Q: The target is a bacterial rubrerythrin diiron-binding domain-containing protein, or one domain of it: MKKDQLIEILYKALDSEEEANSHFYTYTIKSLKYYKWLSEDKKEKVKNIITRLRDDSQRHKNMIENLIQQVQESERNVF

The starting binder is an antibody Fv: VH: EVTLKESGPALVKPTQTLTLTCTFSGFSGYFRYIEVGWIRQPPGKALEWLANIDYRNRKYYNPSLKNRLTISKDTSKNQVVLTMTNMDPVDTATYYCARAGPSRLLVWGQGTMVTVSS VL: DIQMTQSPSSLSASVGDRVTITCLASDDIARNLAWYQQKPGKAPKLLIYAGSSLESGVPSRFSGSGSGTDYTLTISSLQPEDFATYYCQQYYISSTTFGGGTKVEIK

A model of the two together, with the target as the first chain:
């Protein structure tokens, strides 16, 4: 795989993690107040699960960011 | 190593449009993905974020200034351009461009002082 | 947008003092917080990222802590070169914002 191709793939992966954070996890957590048919206990359980998924996505984003930097700084042209 | 340099007028009259250019040198092959922000600092005052352009060319503006700002990339010249309309003496500041790596952590240019006065 | 409230706006301290500076975010930023040092006439310099990670070449007397909305920069033993203005920055969303700054002055 050429360096440019790897960097493009890594940026696409980064964009997917960014989309998940800005749209799915954050929006879903803030929308729980509108689910009046859920008990407060169940809302809290859902919030905790979604928050863990967001935190996992943040970890994946950080890993991808570090990989992009390492690939950009590498003198290799093939990976 | 990638380096950044701000360029533009040192003096602007009220109501004029300011155009600032951030020029990148030492850049190879990845300018398409570069993320750039513009930040200003009035003398003796705090940093104020103005605008960002991200790796997908999405544009983000400080809401209090949104109607006055335009940010764009010019990949043929390795430049990012900020335009700010209707300048006023309160806009006197040092203007910085800063590039973000993939993490949005900033590497700053030297800054350029822009004075707005008649 | 996410607002950053930084306090105090200024403080006076002596060499050797322990200094703490706080930033409060208006929303959870998941430790996407940086601390910068700025000396007069210079561009800001990165000290801390990800809330607590020390940038390469930054002295170990600088430390960052916090999570969610509450973040702290600590200088364990203030040195003469640490008299500067400090800023926090959230980078969780692309509309990145800064705290109002904290000027650390010689007492």
């Amino acid at each position: 795989m050429k360096k440019d191709q790897l960097i493009e793939i890594l940026y696409k992966a980064l964009d997917s993690e960014e989309e998940a954070n800005s749209h799915f996890y954050t929006y879903t957590i803030k929308s729980l107040k509108y689910y009046k048919w859920l008990s407060e206990d169940k809302k809290e359980k859902v919030k905790n699960i979604i928050t863990r998924l967001r935190d996992d996505s943040q970890r994946h984003k950080n890993m991808i960011e570090n990989l992009i930097q390492q690939v950009q700084e590498s003198e290799r042209n093939v990976f | 190593e990638v380096t950044l340099k701000e360029s533009g007028p040192a003096l602007v009259k009220p109501t004029q449009t300011l155009t600032l250019t951030c020029t990148f040198s030492g850049f190879s092959g990845y300018f398409r993905y570069i993320e750039v922000g513009w930040i200003r600092q009035p003398p003796g005052k705090a940093l104020e974020w103005l605008a960002n352009i991200d790796y997908r060319n999405r544009k983000y503006y400080n809401p209090s200034l949104k109607n006055r700002l335009t940010i764009s990339k010019d990949t043929s010249k390795n430049q990012v351009v900020l335009t700010m309309t209707n300048m006023d003496p309160v806009d006197t500041a040092t203007y910085y461009c800063a590039r973000a790596g993939p993490s949005r952590l900033l590497v700053w240019g030297q800054g350029t002082m822009v004075t707005v006065s008649s | 947008d996410i607002q950053m409230t930084q306090s105090p706006s200024s403080l006076s301290a002596s060499v050797g003092d322990r200094v703490t500076i706080t930033c409060l975010a208006s929303d959870d930023i998941a430790r996407n917080l940086a601390w910068y040092q700025q000396k007069p006439g210079k561009a800001p310099k990165l000290l801390i990222y990800a809330g607590s990670s020390l940038e390469s070449g930054v002295p170990s007397r600088f430390s960052g802590s916090g999570s969610g909305t509450d973040y702290t920069l600590t200088i364990s033993s203030l040195q003469p070169e640490d008299f500067a203005t400090y800023y926090c920055q959230q980078y969780y969303i692309s509309s990145t914002t800064f705290g109002g700054g904290t000027k650390v002055e010689i007492k």

How does it sit?

A: Numbering each chain sequentially, VH Tyr30, Tyr33 and Tyr55 lie along the target's first helix, and VH Arg56 and Arg58 pair with target Asp15. VL Asp27 and Asp28 form salt bridges with target Lys30 and Arg54. All structures and binding effects here are computed, not measured.

Q: Do VH p.Asp54Arg, VH p.Pro102Ser and VL p.Ser53Asn make it stickier?

A: Yes, it is predicted to be stickier, and becomes the best design so far. The pose shifts, and VH Arg54 bridges to target Glu18, plausibly suiting this acidic patch better than aspartate. VH Ser102 hydrogen-bonds to target Glu18 and Glu65, whereas proline offers only packing. VL Asn53 makes no lasting contact. No single swap can take the credit.

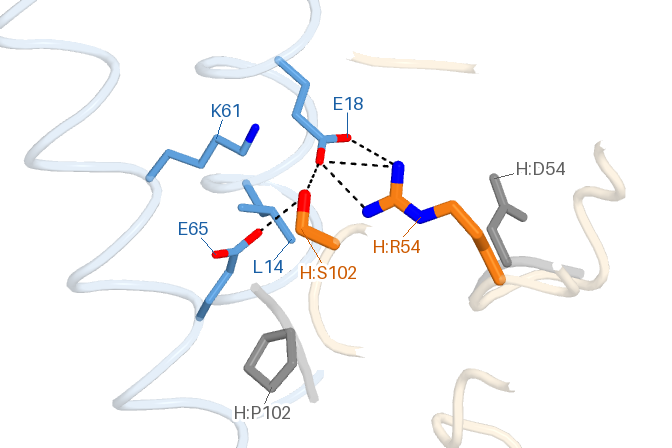
VH p.Pro102Ser and p.Asp54Arg, with old side chains gray, new ones orange, and target Leu14, Glu18, Lys61 and Glu65 blue. These views use one predicted model apiece and draw its polar contacts as dashes; the text counts only contacts that most of the models share.

Q: Building on that, how do you rate VH p.Glu35Gly, p.Tyr55Val and p.Arg56Tyr for affinity?

A: Negative, the predictions say. VH Val55 loses tyrosine's packing against target Tyr11 and hydrogen bond to Asp15, while VH Tyr56 gives up salt bridges to target Glu8 and Asp15. VH Glu35 has little contact to lose.

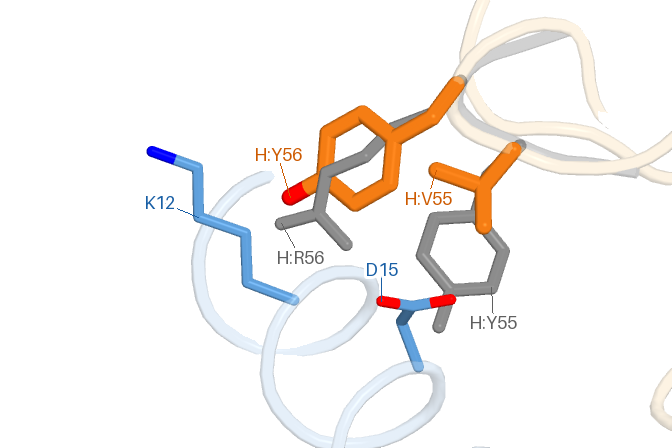
VH p.Tyr55Val and p.Arg56Tyr with target Lys12 and Asp15.

Q: Should I prioritize VH p.Gly101Leu?

A: Not on this result; predicted binding is about the same, so glycine stays. Leucine rests against target Glu65, which glycine only grazes, but bonds to target Asp4 and Gln72 disappear elsewhere, perhaps cancelling any gain.

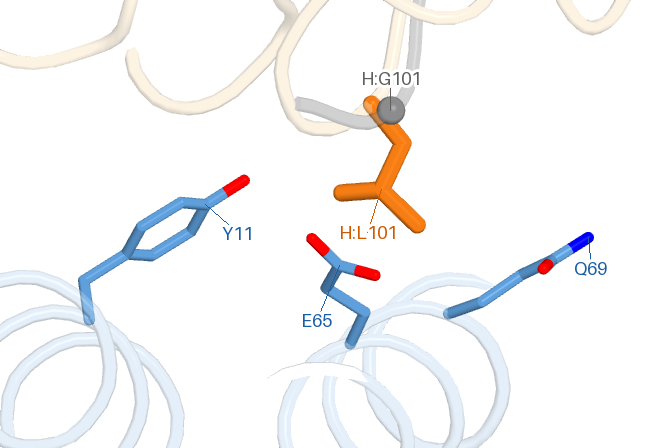
VH p.Gly101Leu with target Tyr11, Glu65 and Gln69.

Q: Do VH p.Tyr55Glu, VL p.Asp27Asn and VL p.Asn32Gly leave binding unchanged?

A: No, modelled binding drops sharply. VH Glu55 puts a negative charge beside target Asp15, probably repelling it. The VL swaps remove the salt bridge to target Lys30 and hydrogen bonds to target Gln58 and Lys61.

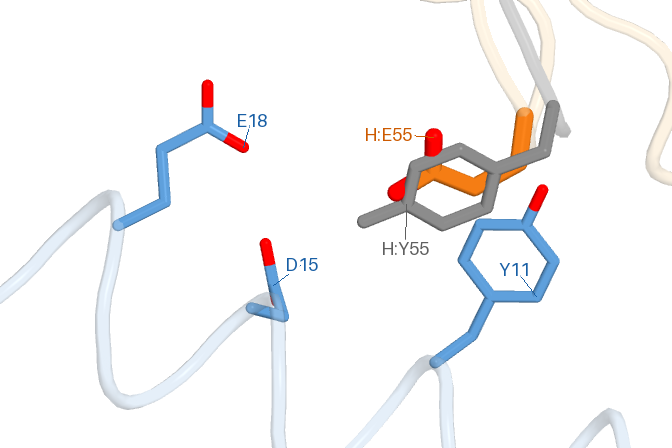
VH p.Tyr55Glu with target Tyr11, Asp15 and Glu18.

Q: If the best design so far acquires VL p.Tyr92Asp, which way does binding move?

A: Upward, by prediction, and the swap is kept. Tyrosine's hydrogen bond to target Thr26 goes, and aspartate merely brushes target Ser22. The benefit may be indirect: VL Ala30 and Asn32 gain hydrogen bonds to target Gln58 and Asn21, respectively.

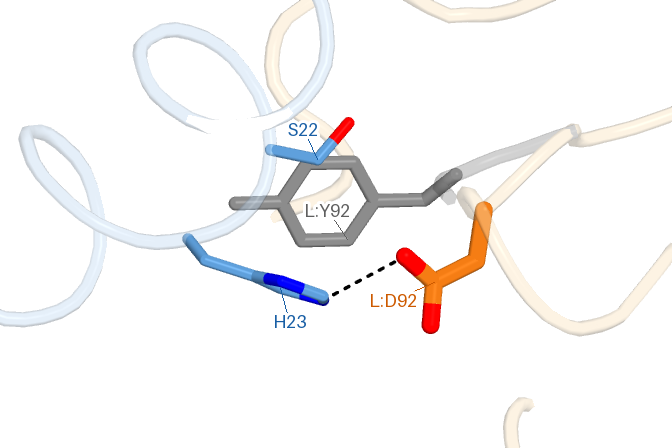
VL p.Tyr92Asp with target Ser22 and His23.

Q: Does VH p.Arg32Lys make the binder stickier?

A: No, it is expected to be about equally sticky, so arginine stays. Either positive side chain forms a salt bridge with target Asp4.

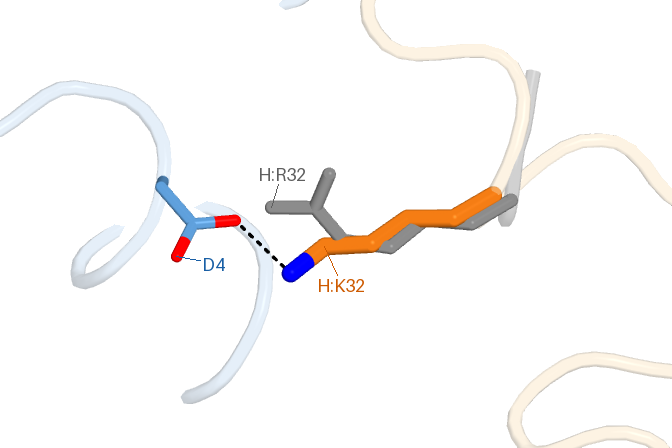
VH p.Arg32Lys with target Asp4.

Q: Are VH p.Ser103Val, VL p.Tyr49Arg and VL p.Ile93Val positive, negative or null together?

A: Strongly negative for computed affinity. The shorter VL Val93 loses isoleucine's fit against target Glu18 and Ser22, and framework VL Arg49 loses tyrosine's against target Asn62. VH Val103 gives up only faint contacts.

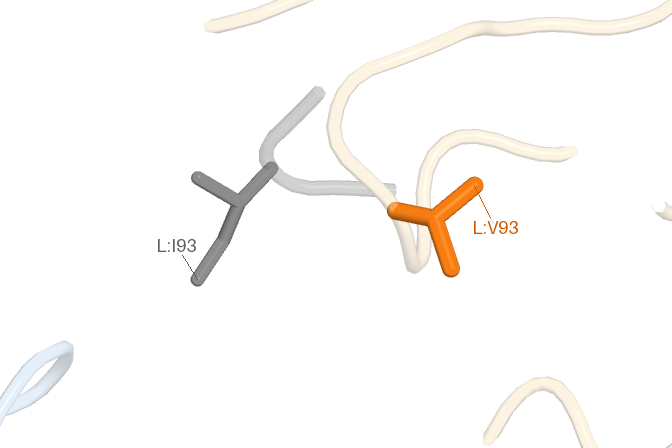
VL p.Ile93Val, with no target residue near enough to draw.

Q: Does VL p.Ala30Ser deserve priority?

A: No, predicted binding falls a long way. Serine adds a hydrogen bond to target Arg54, but the backbone bond to target Gln58 goes, and VH Ser102 trades a bond to target Glu18 for one to Glu65. These exchanges don't clearly explain so large a fall.

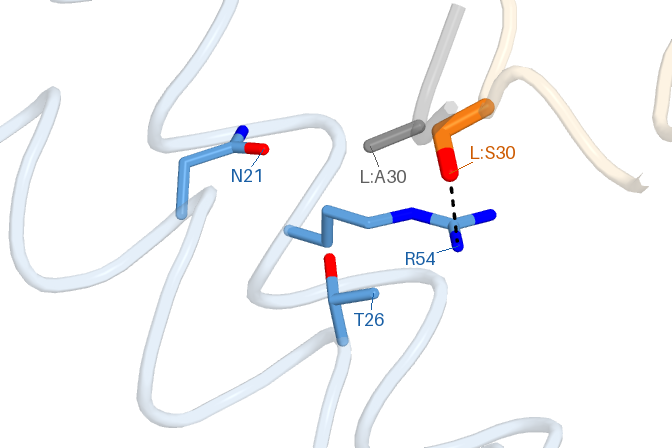
VL p.Ala30Ser with target Asn21, Thr26 and Arg54.

Q: Is binding unchanged by VH p.Arg54Gly?

A: No, it goes down steeply in the model. Glycine cannot bridge to target Glu18, the pose shifts, and contacts with target Lys3, Asp4 and Gln72 are lost. This lone swap suggests that the arginine anchors the binder's orientation.

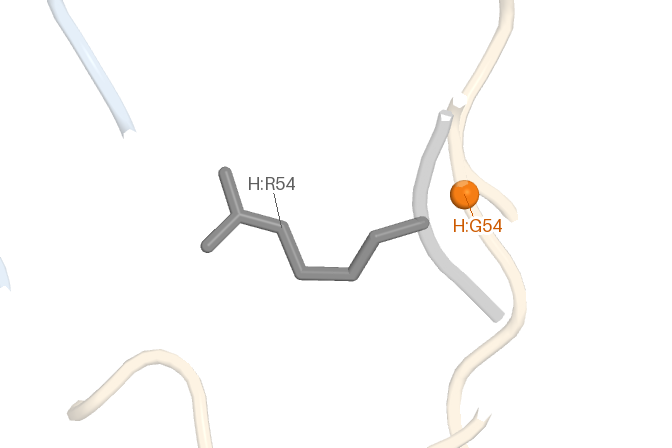
VH p.Arg54Gly, with no target residue near enough to draw.

Q: Where would VH p.Arg56Lys move binding?

A: Far downward, the prediction says. By this step the arginine only skims target Glu8 and Lys12, and lysine only skims target Asp15, so local contacts explain little. Bonds lost elsewhere, to target Asp4 and Gln72, may contribute.

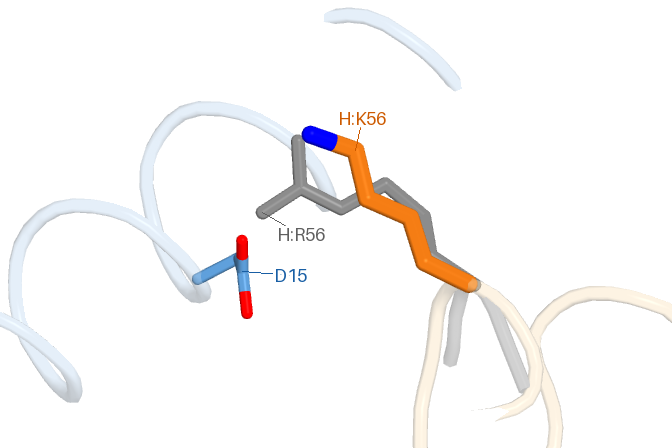
VH p.Arg56Lys with target Asp15.

Q: Is the binder stickier with VH p.Arg32Leu, p.Tyr33Asn and p.Ser102Phe?

A: No, much less sticky, as modelled. VH Leu32 loses the bridge to target Asp4, and VH Asn33 lacks tyrosine's packing and hydrogen bonds with target Asp4 and Glu8. VH Phe102 touches target Glu18 without serine's hydrogen bond. Depriving these acids of polar partners is a likely cost.

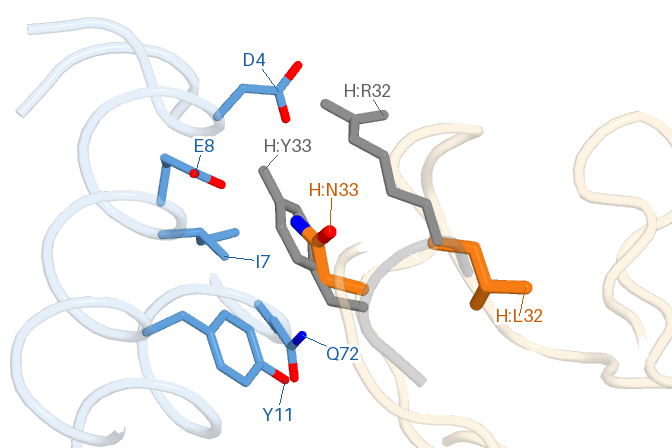
VH p.Tyr33Asn and p.Arg32Leu with target Asp4, Ile7, Glu8, Tyr11 and Gln72.

Q: How do VH p.Arg54Ser, VL p.Asp27Pro and VL p.Asn53Leu rate?

A: Heavily negative for predicted affinity. No reliable pose emerges, so the new contacts are unknown. Serine and proline cannot keep the old salt bridges to target Glu18 and Lys30, which may be why.

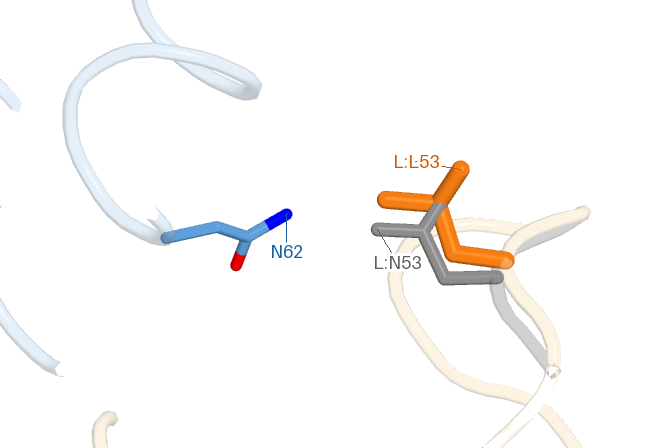
VL p.Asn53Leu laid onto the earlier design's pose, with target Asn62.

Q: Should I prioritize VL p.Asn32Tyr with VL p.Tyr49His?

A: No, expected binding falls substantially. VL Tyr32 leans on target Arg54 and Gln58 and bonds to the former's backbone, but forfeits asparagine's hydrogen bonds to target Asn21, Gln58 and Lys61. VL His49 scarcely reaches target Asn62, where tyrosine rests.

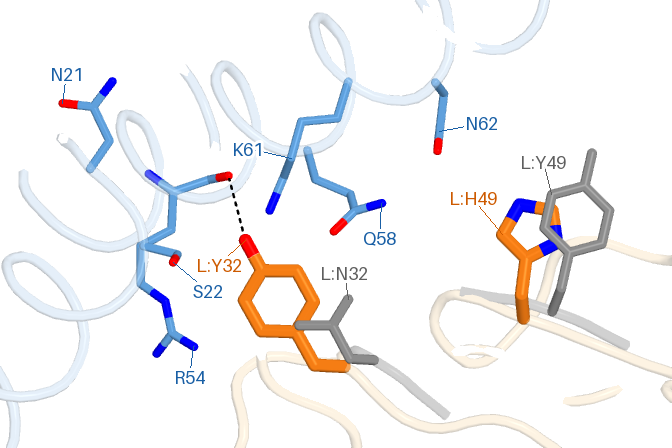
VL p.Asn32Tyr and p.Tyr49His with target Asn21, Ser22, Arg54, Gln58, Lys61 and Asn62.

Q: Does VH p.Arg32Glu leave binding unchanged?

A: Yes, roughly unchanged in the prediction, and arginine stays. Its salt bridge to target Asp4 disappears, as do VH Tyr33's hydrogen bonds to that residue, suggesting that these links are dispensable.

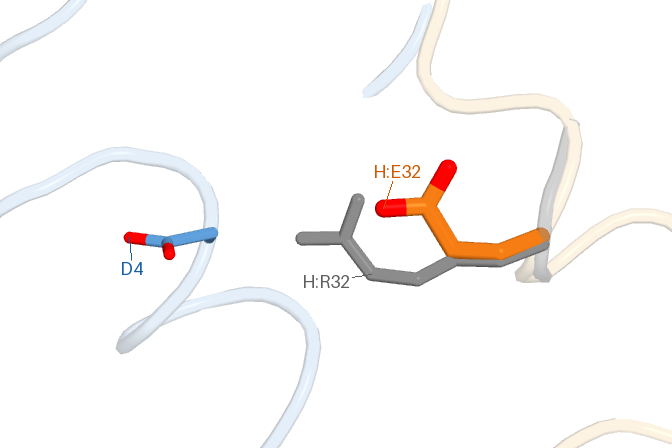
VH p.Arg32Glu with target Asp4.

Q: If the best design so far acquires VH p.Gly101Leu and VL p.Tyr91Leu, where does binding go?

A: Upward, as computed, and both are kept. VH Leu101 settles against target Gln69 in place of glycine's faint touch on Glu65, and VH Ser103 gains hydrogen bonds to target Glu65. Neither residue at VL 91 holds a target contact. Since the VH swap alone is neutral in an earlier design, the gain may depend on the surrounding VL residues.

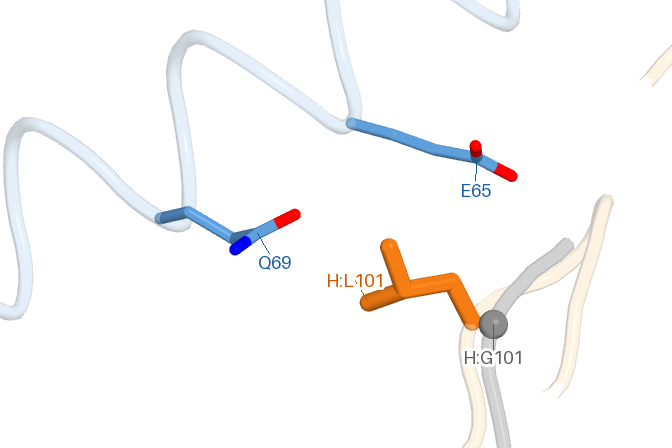
VH p.Gly101Leu with target Glu65 and Gln69.

Q: Which design is best overall?

A: That one, with a confidently modelled interface and far better predicted binding than the start. It carries VH p.Asp54Arg, p.Gly101Leu and p.Pro102Ser, plus VL p.Ser53Asn, p.Tyr91Leu and p.Tyr92Asp: VH: EVTLKESGPALVKPTQTLTLTCTFSGFSGYFRYIEVGWIRQPPGKALEWLANIRYRNRKYYNPSLKNRLTISKDTSKNQVVLTMTNMDPVDTATYYCARALSSRLLVWGQGTMVTVSS VL: DIQMTQSPSSLSASVGDRVTITCLASDDIARNLAWYQQKPGKAPKLLIYAGSNLESGVPSRFSGSGSGTDYTLTISSLQPEDFATYYCQQLDISSTTFGGGTKVEIK

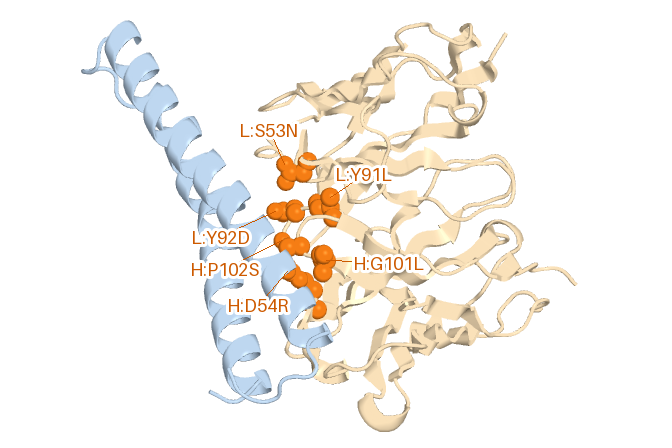
The final complex, target pale blue and binder pale orange, with side chains that differ from the start as orange spheres.

Q: What does this target want from a binder?

A: The predictions favor positive charges and hydrogen-bond donors facing its acidic helices, most clearly VH Arg54 at target Glu18. Single swaps also support arginine at VH 56, alanine at VL 30 and aspartate at VL 92, while VH 32 tolerates either charge.

Grouped swaps point less firmly to tyrosines at VH 33 and 55 against target Tyr11, a small donor at VH 102, and leucines at VH 101 and VL 91. They likewise favor acidic VL Asp27, polar VL Asn32, and the packing of VL Tyr49 and Ile93.

The predictions discourage an acid beside target Asp15, replacing hydrogen-bonding side chains with bulky rings, and assuming that a conservative swap is harmless.